# Minibinder substitutions against a Spirochaetaceae peptidyl-prolyl cis-trans isomerase

The target is a peptidyl-prolyl cis-trans isomerase from Spirochaetaceae, possibly a single domain of it.

Target sequence: MIAGGDFTILFCMTAVKNTQITIDYTFKTTDGVLLGDSDKNGPFSFILGRGDVVPGLDSRLEGASVGDDLNFVIPADEAYGERREDLVFTVPLERFEGFEGLEPGVRVQSTIGGRPAELTVTEIGDDDVTLDANHPLAGQDIEFTVKVTSVEEVPEHLLNQDQGCGCGGGGCGCGGHGH

Starting minibinder: SPSKMQLAYQLMSAVNLSVIFNGENAKNGKPYRRIKMKISKEELRELATQYIEVSDDGEEVLEILRDVKENLEDPELKKVAEEAIKLAKKKFGQ

The predicted pose of the binder on its target:
């Protein structure tokens, strides 16, 4: 009868790899553009250390305890990656002939080698259209404000399951290449 | 001059492009509206040749060119894509 509640509480309240962590959060660009928060979207739960979130968030939540309030900046190379100029290209405007509603911000999808690629129209010139295959948050340092609300052990049989794309936060921004 | 990645995107967008009117439409039963892109045989040949020329990864080039061929409907454009596949095999694997 070891456990008085104290020992059990300490074991269950520290985030380690393969625990389920639940957070209240706000995240934004470092120049202050709000990207999301738990007040609007609800608390977020994920399994730590599995690539369910961007690497910089995973690493900064390891070792956290229930009730911790954390504020940190995740650099772009640990978040959604640096912006790449070779992912920006143009196509002739006539390729959109007959399409109604073409304007900047329109999203288009293509498939590259069997993999979907999402592109954003960024500019419509006189003779061409500029498309951008970067993640919308590529090149952004991301500021997180986090409150850890729970940490729970995950039954071992659930740890062996593929949990979707392995990206964090419902907005899949991970560079899921190479698996 | 365009990079390998820009040429790959230009090739695939020339034959395989859909507009997403709503980010969730693919799962909601609303169709992506596929844009029927006009590309000439000369334009396709030029893009494919440039892509082959700047690339050093034959397996990747062949994967992209085969996808281009599979997404074409016009038999004459498919022949151009097949010519490009043969050119890539000559450069990289043969």
């Amino acid at each position: 009868m070891i456990a008085g509640g104290d020992f059990t509480i300490l074991f269950c309240m520290t985030a380690v790899k393969n625990t389920q962590i639940t957070i209240d959060y706000t995240f934004k660009t470092t120049d202050g553009v709000l990207l999301g928060d738990s007040d609007k979207n609800g608390p977020f739960s994920f399994i730590l250390g599995r690539g369910d979130v961007v690497p910089g968030l995973d690493s900064r939540l390891e070792g956290a305890s229930v009730g911790d309030d954390l504020n940190f900046v995740i650099p772009a190379d640990e978040a959604y990656g640096e912006r790449r100029e070779d992912l920006v290209f143009t196509v002739p405007l006539e390729r959109f002939e007959g399409f109604e509603g073409l304007e900047p911000g329109v999203r288009v999808q293509s498939t590259i080698g069997g993999r979907p690629a999402e592109l954003t129209v960024t500019e419509i010139g006189d003779d061409d259209v500029t498309l951008d295959a970067n993640h919308p948050l590529a090149g952004q340092d991301i500021e997180f404000t986090v409150k850890v609300t729970s940490v729970e052990e995950v039954p071992e049989h659930l740890l062996n399951q593929d949990q979707g794309c392995g990206c964090g936060g419902g907005g899949c921004g991970c560079g899921g290449h190479g698996h | 001059s365009p990079s390998k990645m820009q040429l790959a995107y230009q090739l695939m967008s020339a034959v395989n492009l859909s507009v997403i009117f709503n980010g969730e439409n693919a799962k909601n039963g609303k169709p992506y509206r596929r844009i029927k892109m006009k590309i000439s045989k000369e334009e396709l040949r030029e893009l494919a040749t440039q892509y082959i020329e700047v690339s050093d990864d034959g397996e990747e080039v062949l994967e992209i060119l085969r996808d281009v061929k599979e997404n074409l409907e016009d038999p004459e454009l498919k022949k151009v894509a097949e010519e490009a596949i043969k050119l890539a095999k000559k450069k990289f694997g043969q």

All structures and binding effects described here are computational predictions, not measurements.

## Trial 1: Y9F

As a variant of the starting binder, Y9F is predicted to bind about equally well. The substitution removes a hydroxyl from the binder's first helix and keeps the ring. Neither version has a reliable placement on the target, so there are no contacts to compare. The starting design remains the parent.

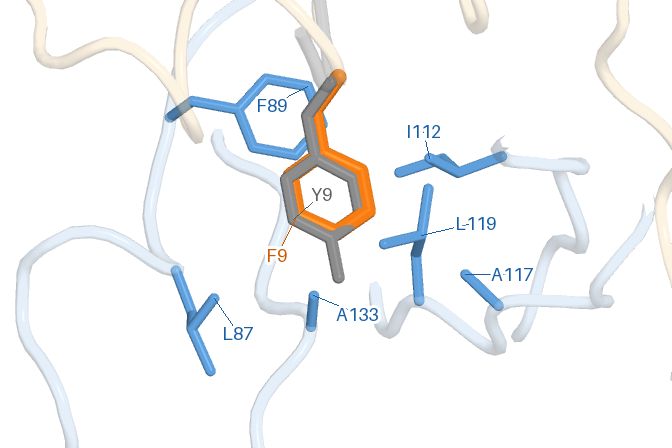
Y9F near target Leu87, Phe89 and Leu119, with the old side chain gray, the new one orange and target residues blue. The close-ups each come from a single predicted structure, whose polar contacts are dashed; the text follows the consensus of the predictions, so the two can differ.

## Trial 2: E43W

Predicted engagement of the target by the E43W variant wanes. A bulky indole replaces a carboxylate in the binder's second helix. The binding mode is uncertain before and after, which leaves the decline unexplained. Glu43 stays.

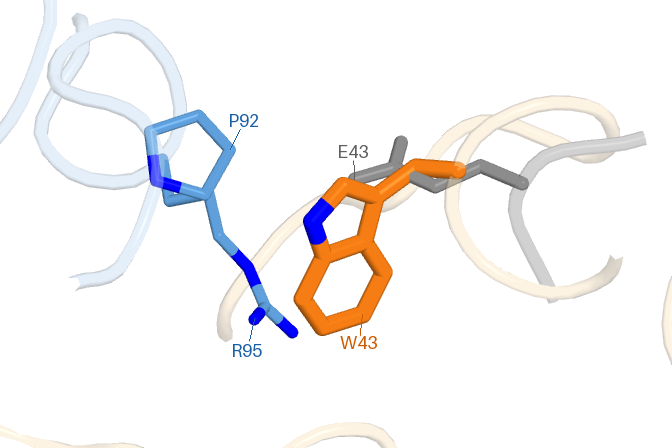
E43W with target Pro92 and Arg95.

## Trial 3: M5L

Versus the parent, the M5L variant is probably an equally good binder in the model. This exchange in the first helix preserves hydrophobic character, and the complex remains poorly defined. The parent keeps Met5.

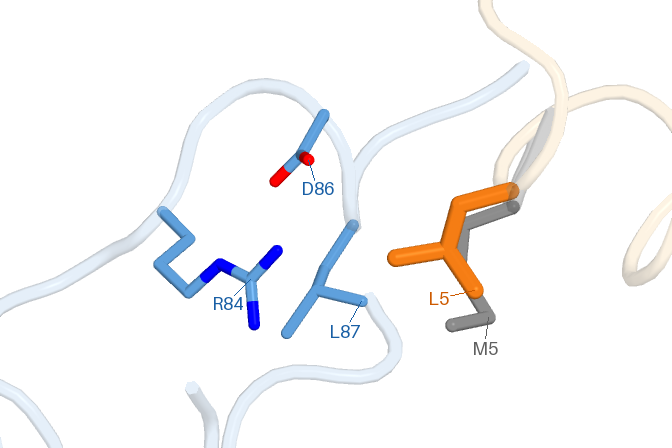
M5L with target Arg84, Asp86 and Leu87.

## Trial 4: I64F

As a variant of the parent, I64F is a stronger predicted binder. The design now has a credible placement, with Phe64 in its third helix resting against target Ile112. The broad ring plausibly covers this hydrophobic side chain better than isoleucine can, though the earlier complex is too uncertain for a direct comparison. I64F becomes the parent.

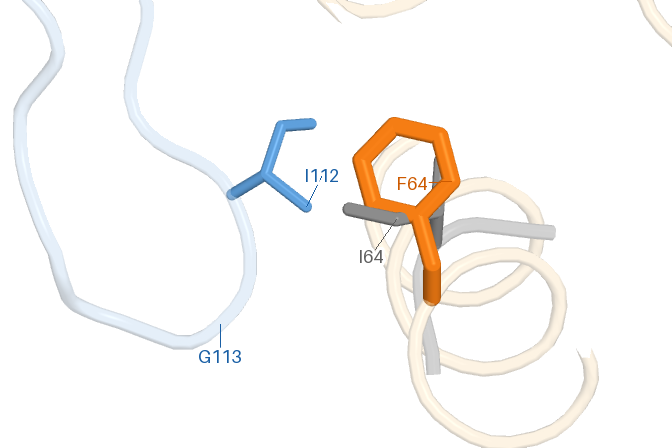
I64F with target Ile112 and Gly113.

## Trial 5: L17A

Modelled engagement of the target weakens with L17A. Leu17, in the loop after the binder's first helix, lies against target Phe96, Val108 and Ser110. With alanine, the complex is no longer well defined. A methyl group is probably too short to fill this largely nonpolar site, and Leu17 is retained.

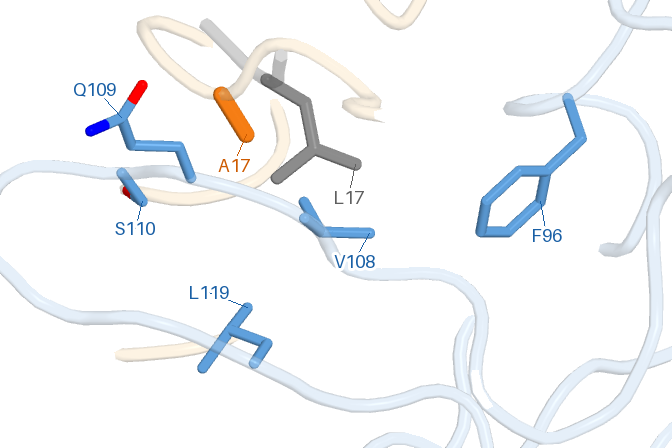
L17A with target Phe96, Val108 and Ser110.

## Trial 6: N16R

Versus the parent, the N16R variant is probably the weaker binder by prediction. Binder loop residue Asn16 hydrogen bonds to target Ser110 through both backbone and side chain, and also to the backbone of target Thr111. The arginine variant has no dependable placement. Its long, charged side chain may not fit such close-range bonding, and Asn16 stays.

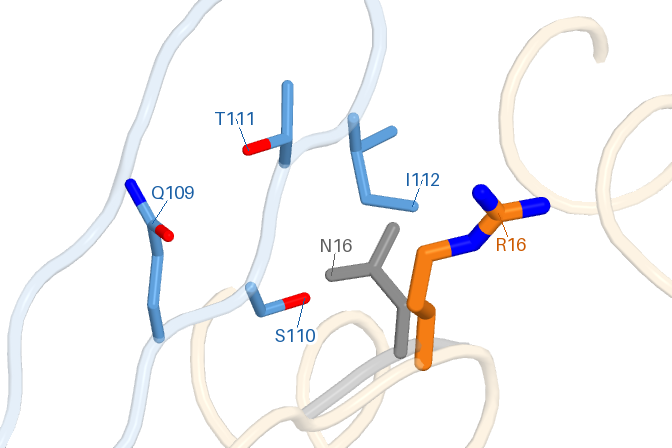
N16R with target Ser110 and Thr111.

## Trial 7: I20Y

As a variant of the parent, I20Y is expected to bind more weakly. Ile20, in the binder's first strand, pairs backbone to backbone with target Arg107 and touches target Arg107, Val108, Gln109 and Glu118. Tyrosine leaves the binding mode unresolved, perhaps because its large ring crowds the paired strands. It is not carried forward.

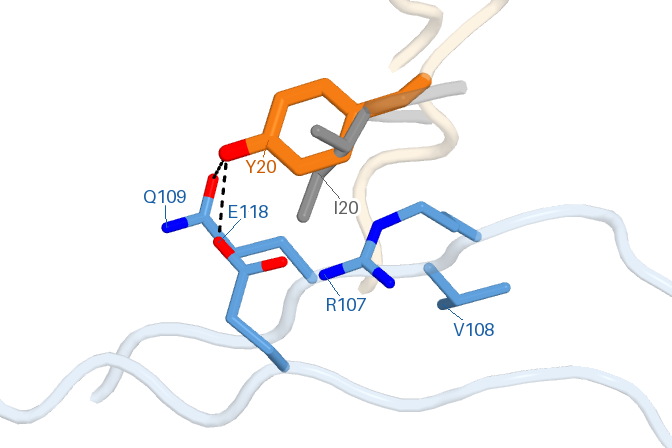
I20Y with target Arg107, Val108, Gln109 and Glu118.

## Trial 8: M12L

Predicted engagement of the target falls sharply with M12L. From the binder's first helix, Met12 makes a backbone hydrogen bond to target Ser110 and nestles against target Ile112 and Ala117. With leucine, the binder cannot be placed reliably. Both residues are hydrophobic, so shape is the likely difference: methionine is longer, flexible and unbranched. Met12 remains.

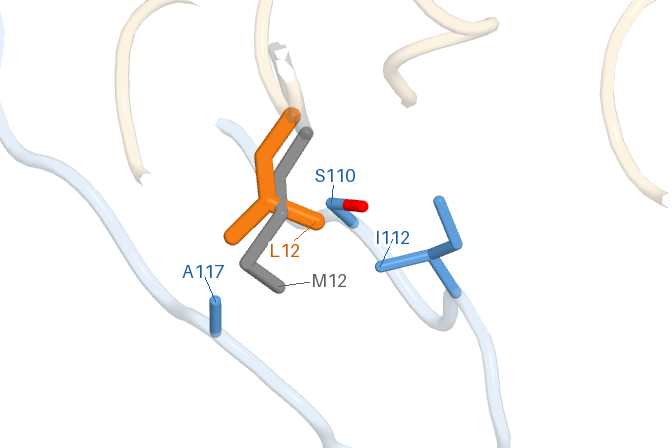
M12L with target Ser110, Ile112 and Ala117.

## Trial 9: E43S

Versus the parent, the E43S variant is probably much the weaker binder in the model. Binder Glu43 sits close to target Glu94, so removing its charge might seem helpful, yet the serine variant loses its defined placement. The contacts do not explain this. Since tryptophan also fares worse, glutamate may support the binder's own helix or fold, and it is kept.

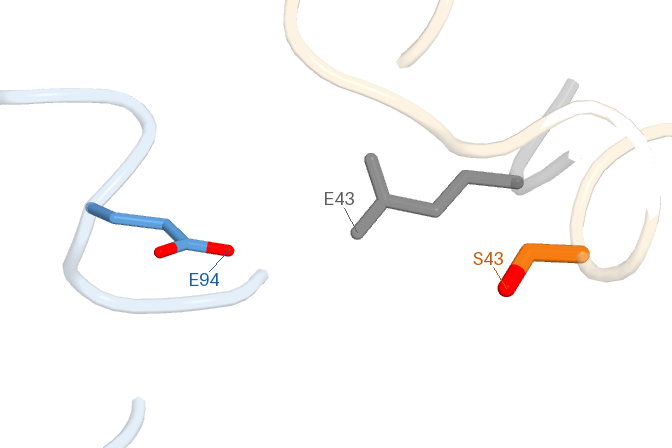
E43S with target Glu94.

## Trial 10: S13V

As a variant of the parent, S13V is a far stronger predicted binder. Ser13, in the binder's first helix, only grazes target Phe89, Val91, Arg95, Ser110, Leu119 and Leu131. Valine settles against Phe89, Leu119 and Leu131, apparently filling a hydrophobic hollow that suits a hydroxyl poorly.

Elsewhere, binder Asn22 gains contact with target Val106 and binder Lys38 with target Arg95, while binder Tyr9 leaves target Leu119. S13V joins I64F in the parent.

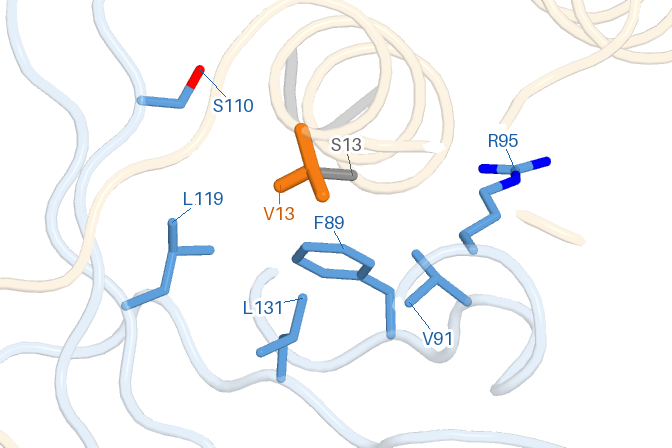
S13V with target Phe89, Leu119 and Leu131.

## Trial 11: F21D

Computed engagement of the target persists essentially unchanged with F21D. Phe21, in the binder's first strand, rests against target Arg107 and hydrogen bonds with it backbone to backbone. Aspartate holds no lasting contact, even with that positive charge nearby. The contacts at this position therefore seem dispensable, but nothing is gained and Phe21 stays.

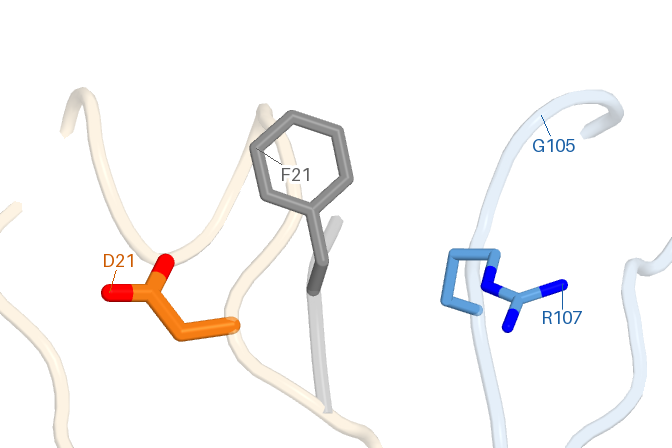
F21D with target Gly105 and Arg107.

## Trial 12: N16S

Versus the parent, the N16S variant is probably just as good a predicted binder. Serine keeps the backbone hydrogen bond to target Ser110 and the bond to the target Thr111 backbone. The side-chain bond to Ser110 disappears, as does the contact of binder Met12 with target Ala117. Together with N16R, this suggests that a compact polar residue suffices here. The parent retains Asn16.

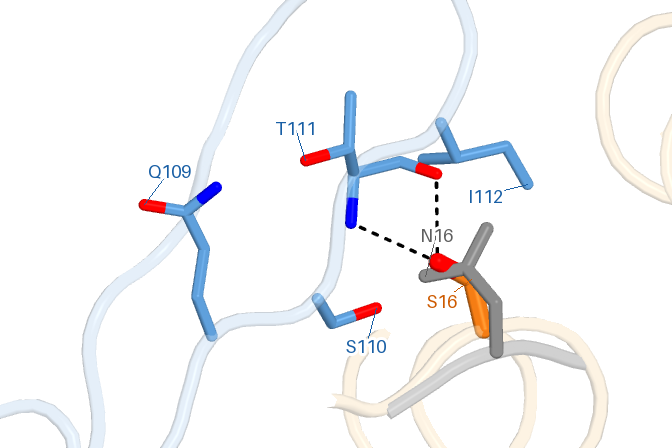
N16S with target Ser110 and Thr111.

## Trial 13: V15T

As a variant of the parent, V15T is predicted to bind more strongly. Val15, in the binder's first helix, touches target Ile112, whereas threonine has no persistent target contact.

The gain may come from a small repositioning of the binder. Its Met5 reaches target Asp86, its Tyr9 shifts from target Ala117 to Leu119, and its Asn71 trades contact with target Ile112 for a hydrogen bond to the target Thr111 backbone. These shifts occur together, so none can be singled out. The parent now carries S13V, V15T and I64F.

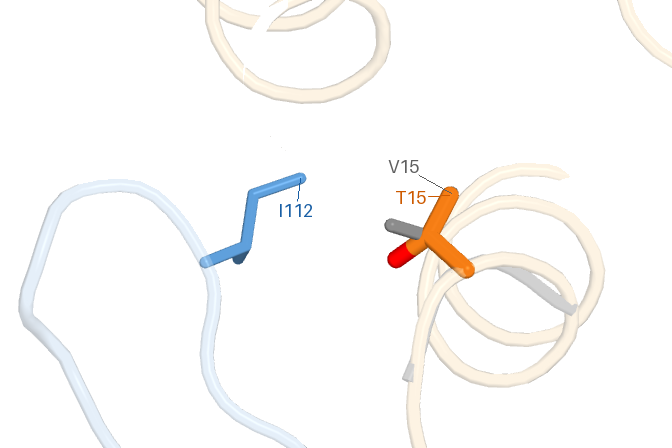
V15T with target Ile112.

## Trial 14: M37Y

Modelled engagement of the target by the M37Y variant wanes. Binder loop residue Met37 lies against target Arg95 and Phe96. Tyrosine keeps Arg95 but meets target Glu94 in place of Phe96.

Nearby, binder Pro31 loses target Gln109, binder Ile35 loses target Phe99, and binder Arg33 loses its hydrogen bond to the target Glu100 backbone. The rigid ring seems to dislodge this whole stretch, and Met37 is kept.

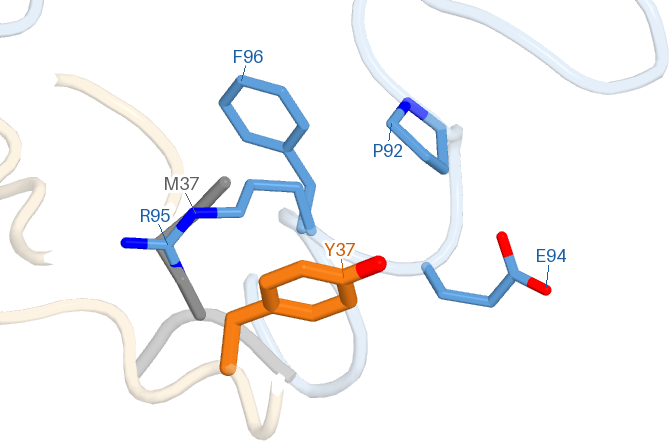
M37Y with target Glu94, Arg95 and Phe96.

## Trial 15: I20L

Versus the parent, the I20L variant is probably an equally good binder by computation. Leucine preserves the backbone pairing with target Arg107 and the contacts with target Arg107, Val108, Gln109 and Glu118. Binder Val13 also touches target Leu131 in this variant. Given the tyrosine result, a medium aliphatic side chain appears to matter more than its exact branching. Ile20 stays.

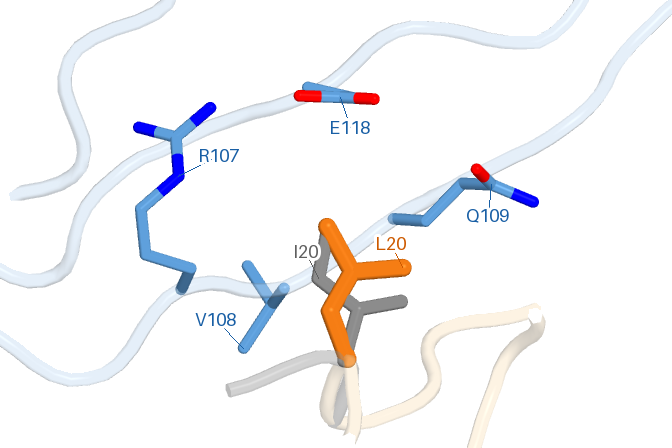
I20L with target Arg107, Val108, Gln109 and Glu118.

## Trial 16: L17Y

As a variant of the parent, L17Y is a far weaker predicted binder. Like leucine, tyrosine touches target Phe96 and Val108, and it adds contact with target Arg95 and a hydrogen bond to that residue's backbone.

The binder's first helix shifts, however. Its Met5 loses target Asp86, its Val13 loses target Phe89, and its Gln10 loses a hydrogen bond to the target Thr90 backbone. Binder Tyr9, Met12 and Thr15 gain target Ala117, Arg115 and Ile112, respectively, which evidently does not compensate. The site seems sized for leucine, with alanine too small and tyrosine too large, and Leu17 remains.

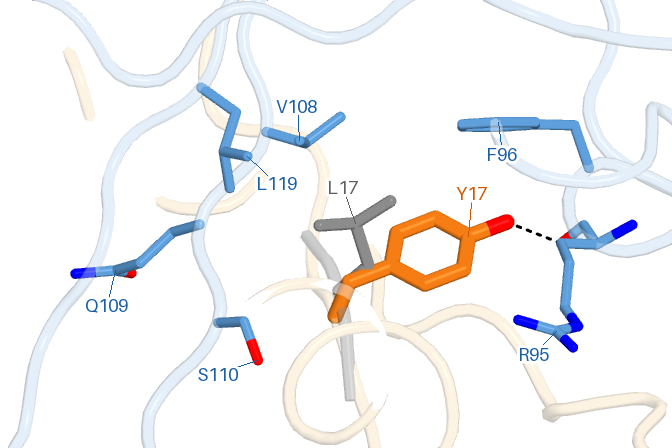
L17Y with target Arg95, Phe96 and Val108.

## Trial 17: S3T

Predicted engagement of the target holds steady with S3T. Ser3, near the binder's N-terminus, only brushes target Asp86, and threonine makes fuller contact. An extra methyl against a charged residue at the rim presumably adds little. The parent is unchanged.

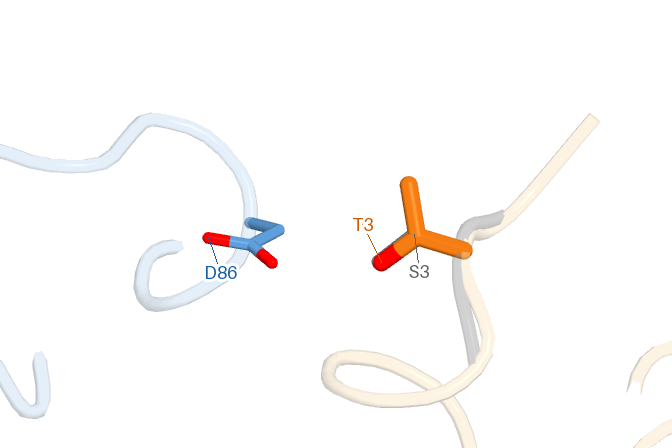
S3T with target Asp86.

## Trial 18: Q6V

Versus the parent, the Q6V variant is probably a much weaker binder in the model. Gln6, in the binder's first helix, touches target Asp86 and Phe89 and hydrogen bonds to the target Val88 backbone. Valine still touches Asp86 and Phe89, but its side chain cannot form the bond.

Binder Met5, Tyr9 and Pro31 lose target Asp86, Leu119 and Gln109, respectively. Binder Tyr9 gains target Ala117, binder Val13 gains target Leu131, and binder Lys38 forms a salt bridge with target Glu97. Despite these additions, the decline suggests that the glutamine's hydrogen bond helps anchor the helix. Gln6 is retained.

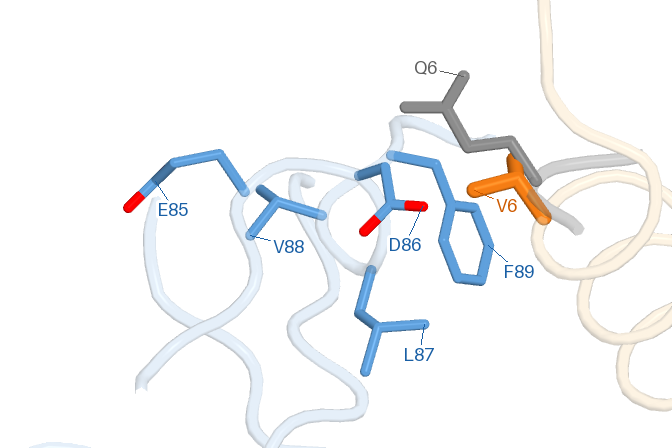
Q6V with target Asp86, Val88 and Phe89.

## The resulting design

The best design combines S13V, V15T and I64F. It has a well-defined modelled interface and is predicted to bind far more strongly than the starting binder.

Final sequence: SPSKMQLAYQLMVATNLSVIFNGENAKNGKPYRRIKMKISKEELRELATQYIEVSDDGEEVLEFLRDVKENLEDPELKKVAEEAIKLAKKKFGQ

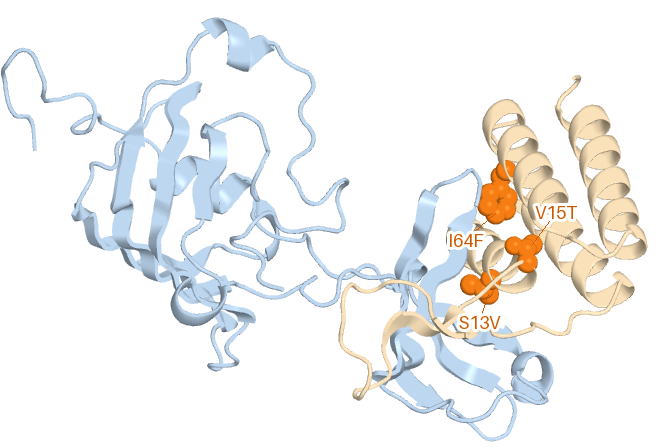
The whole final complex, with the target pale blue, the binder pale orange and side chains that differ from the start as orange spheres.

## What this target wants from a binder

The predictions favor closely fitted hydrophobic side chains. Binder position 13 does well with valine against target Phe89, and position 17 with leucine against target Phe96 and Val108. Methionine suits position 12, beside target Ile112 and Ala117, and position 37, beside target Arg95 and Phe96. Phenylalanine at 64 covers target Ile112, while threonine is preferred to valine at 15, probably for indirect reasons.

They also favor hydrogen bonds to the target's backbone. Binder Gln6 reaches target Val88, and asparagine or serine at 16 reaches target Thr111. The binder's first strand pairs with the target's through Ser18 to Gln109 and position 20 to Arg107, with isoleucine or leucine serving equally at 20. Binder positions 3 and 21 tolerate the substitutions tried.

In these models, the changes to avoid are tyrosine at binder positions 17, 20 or 37, arginine at 16, alanine at 17, leucine at 12 and valine at 6. Binder Glu43 is better kept than exchanged for serine or tryptophan, despite the like charge nearby. A new contact is a poor trade when it comes with the loss of established ones along the first helix.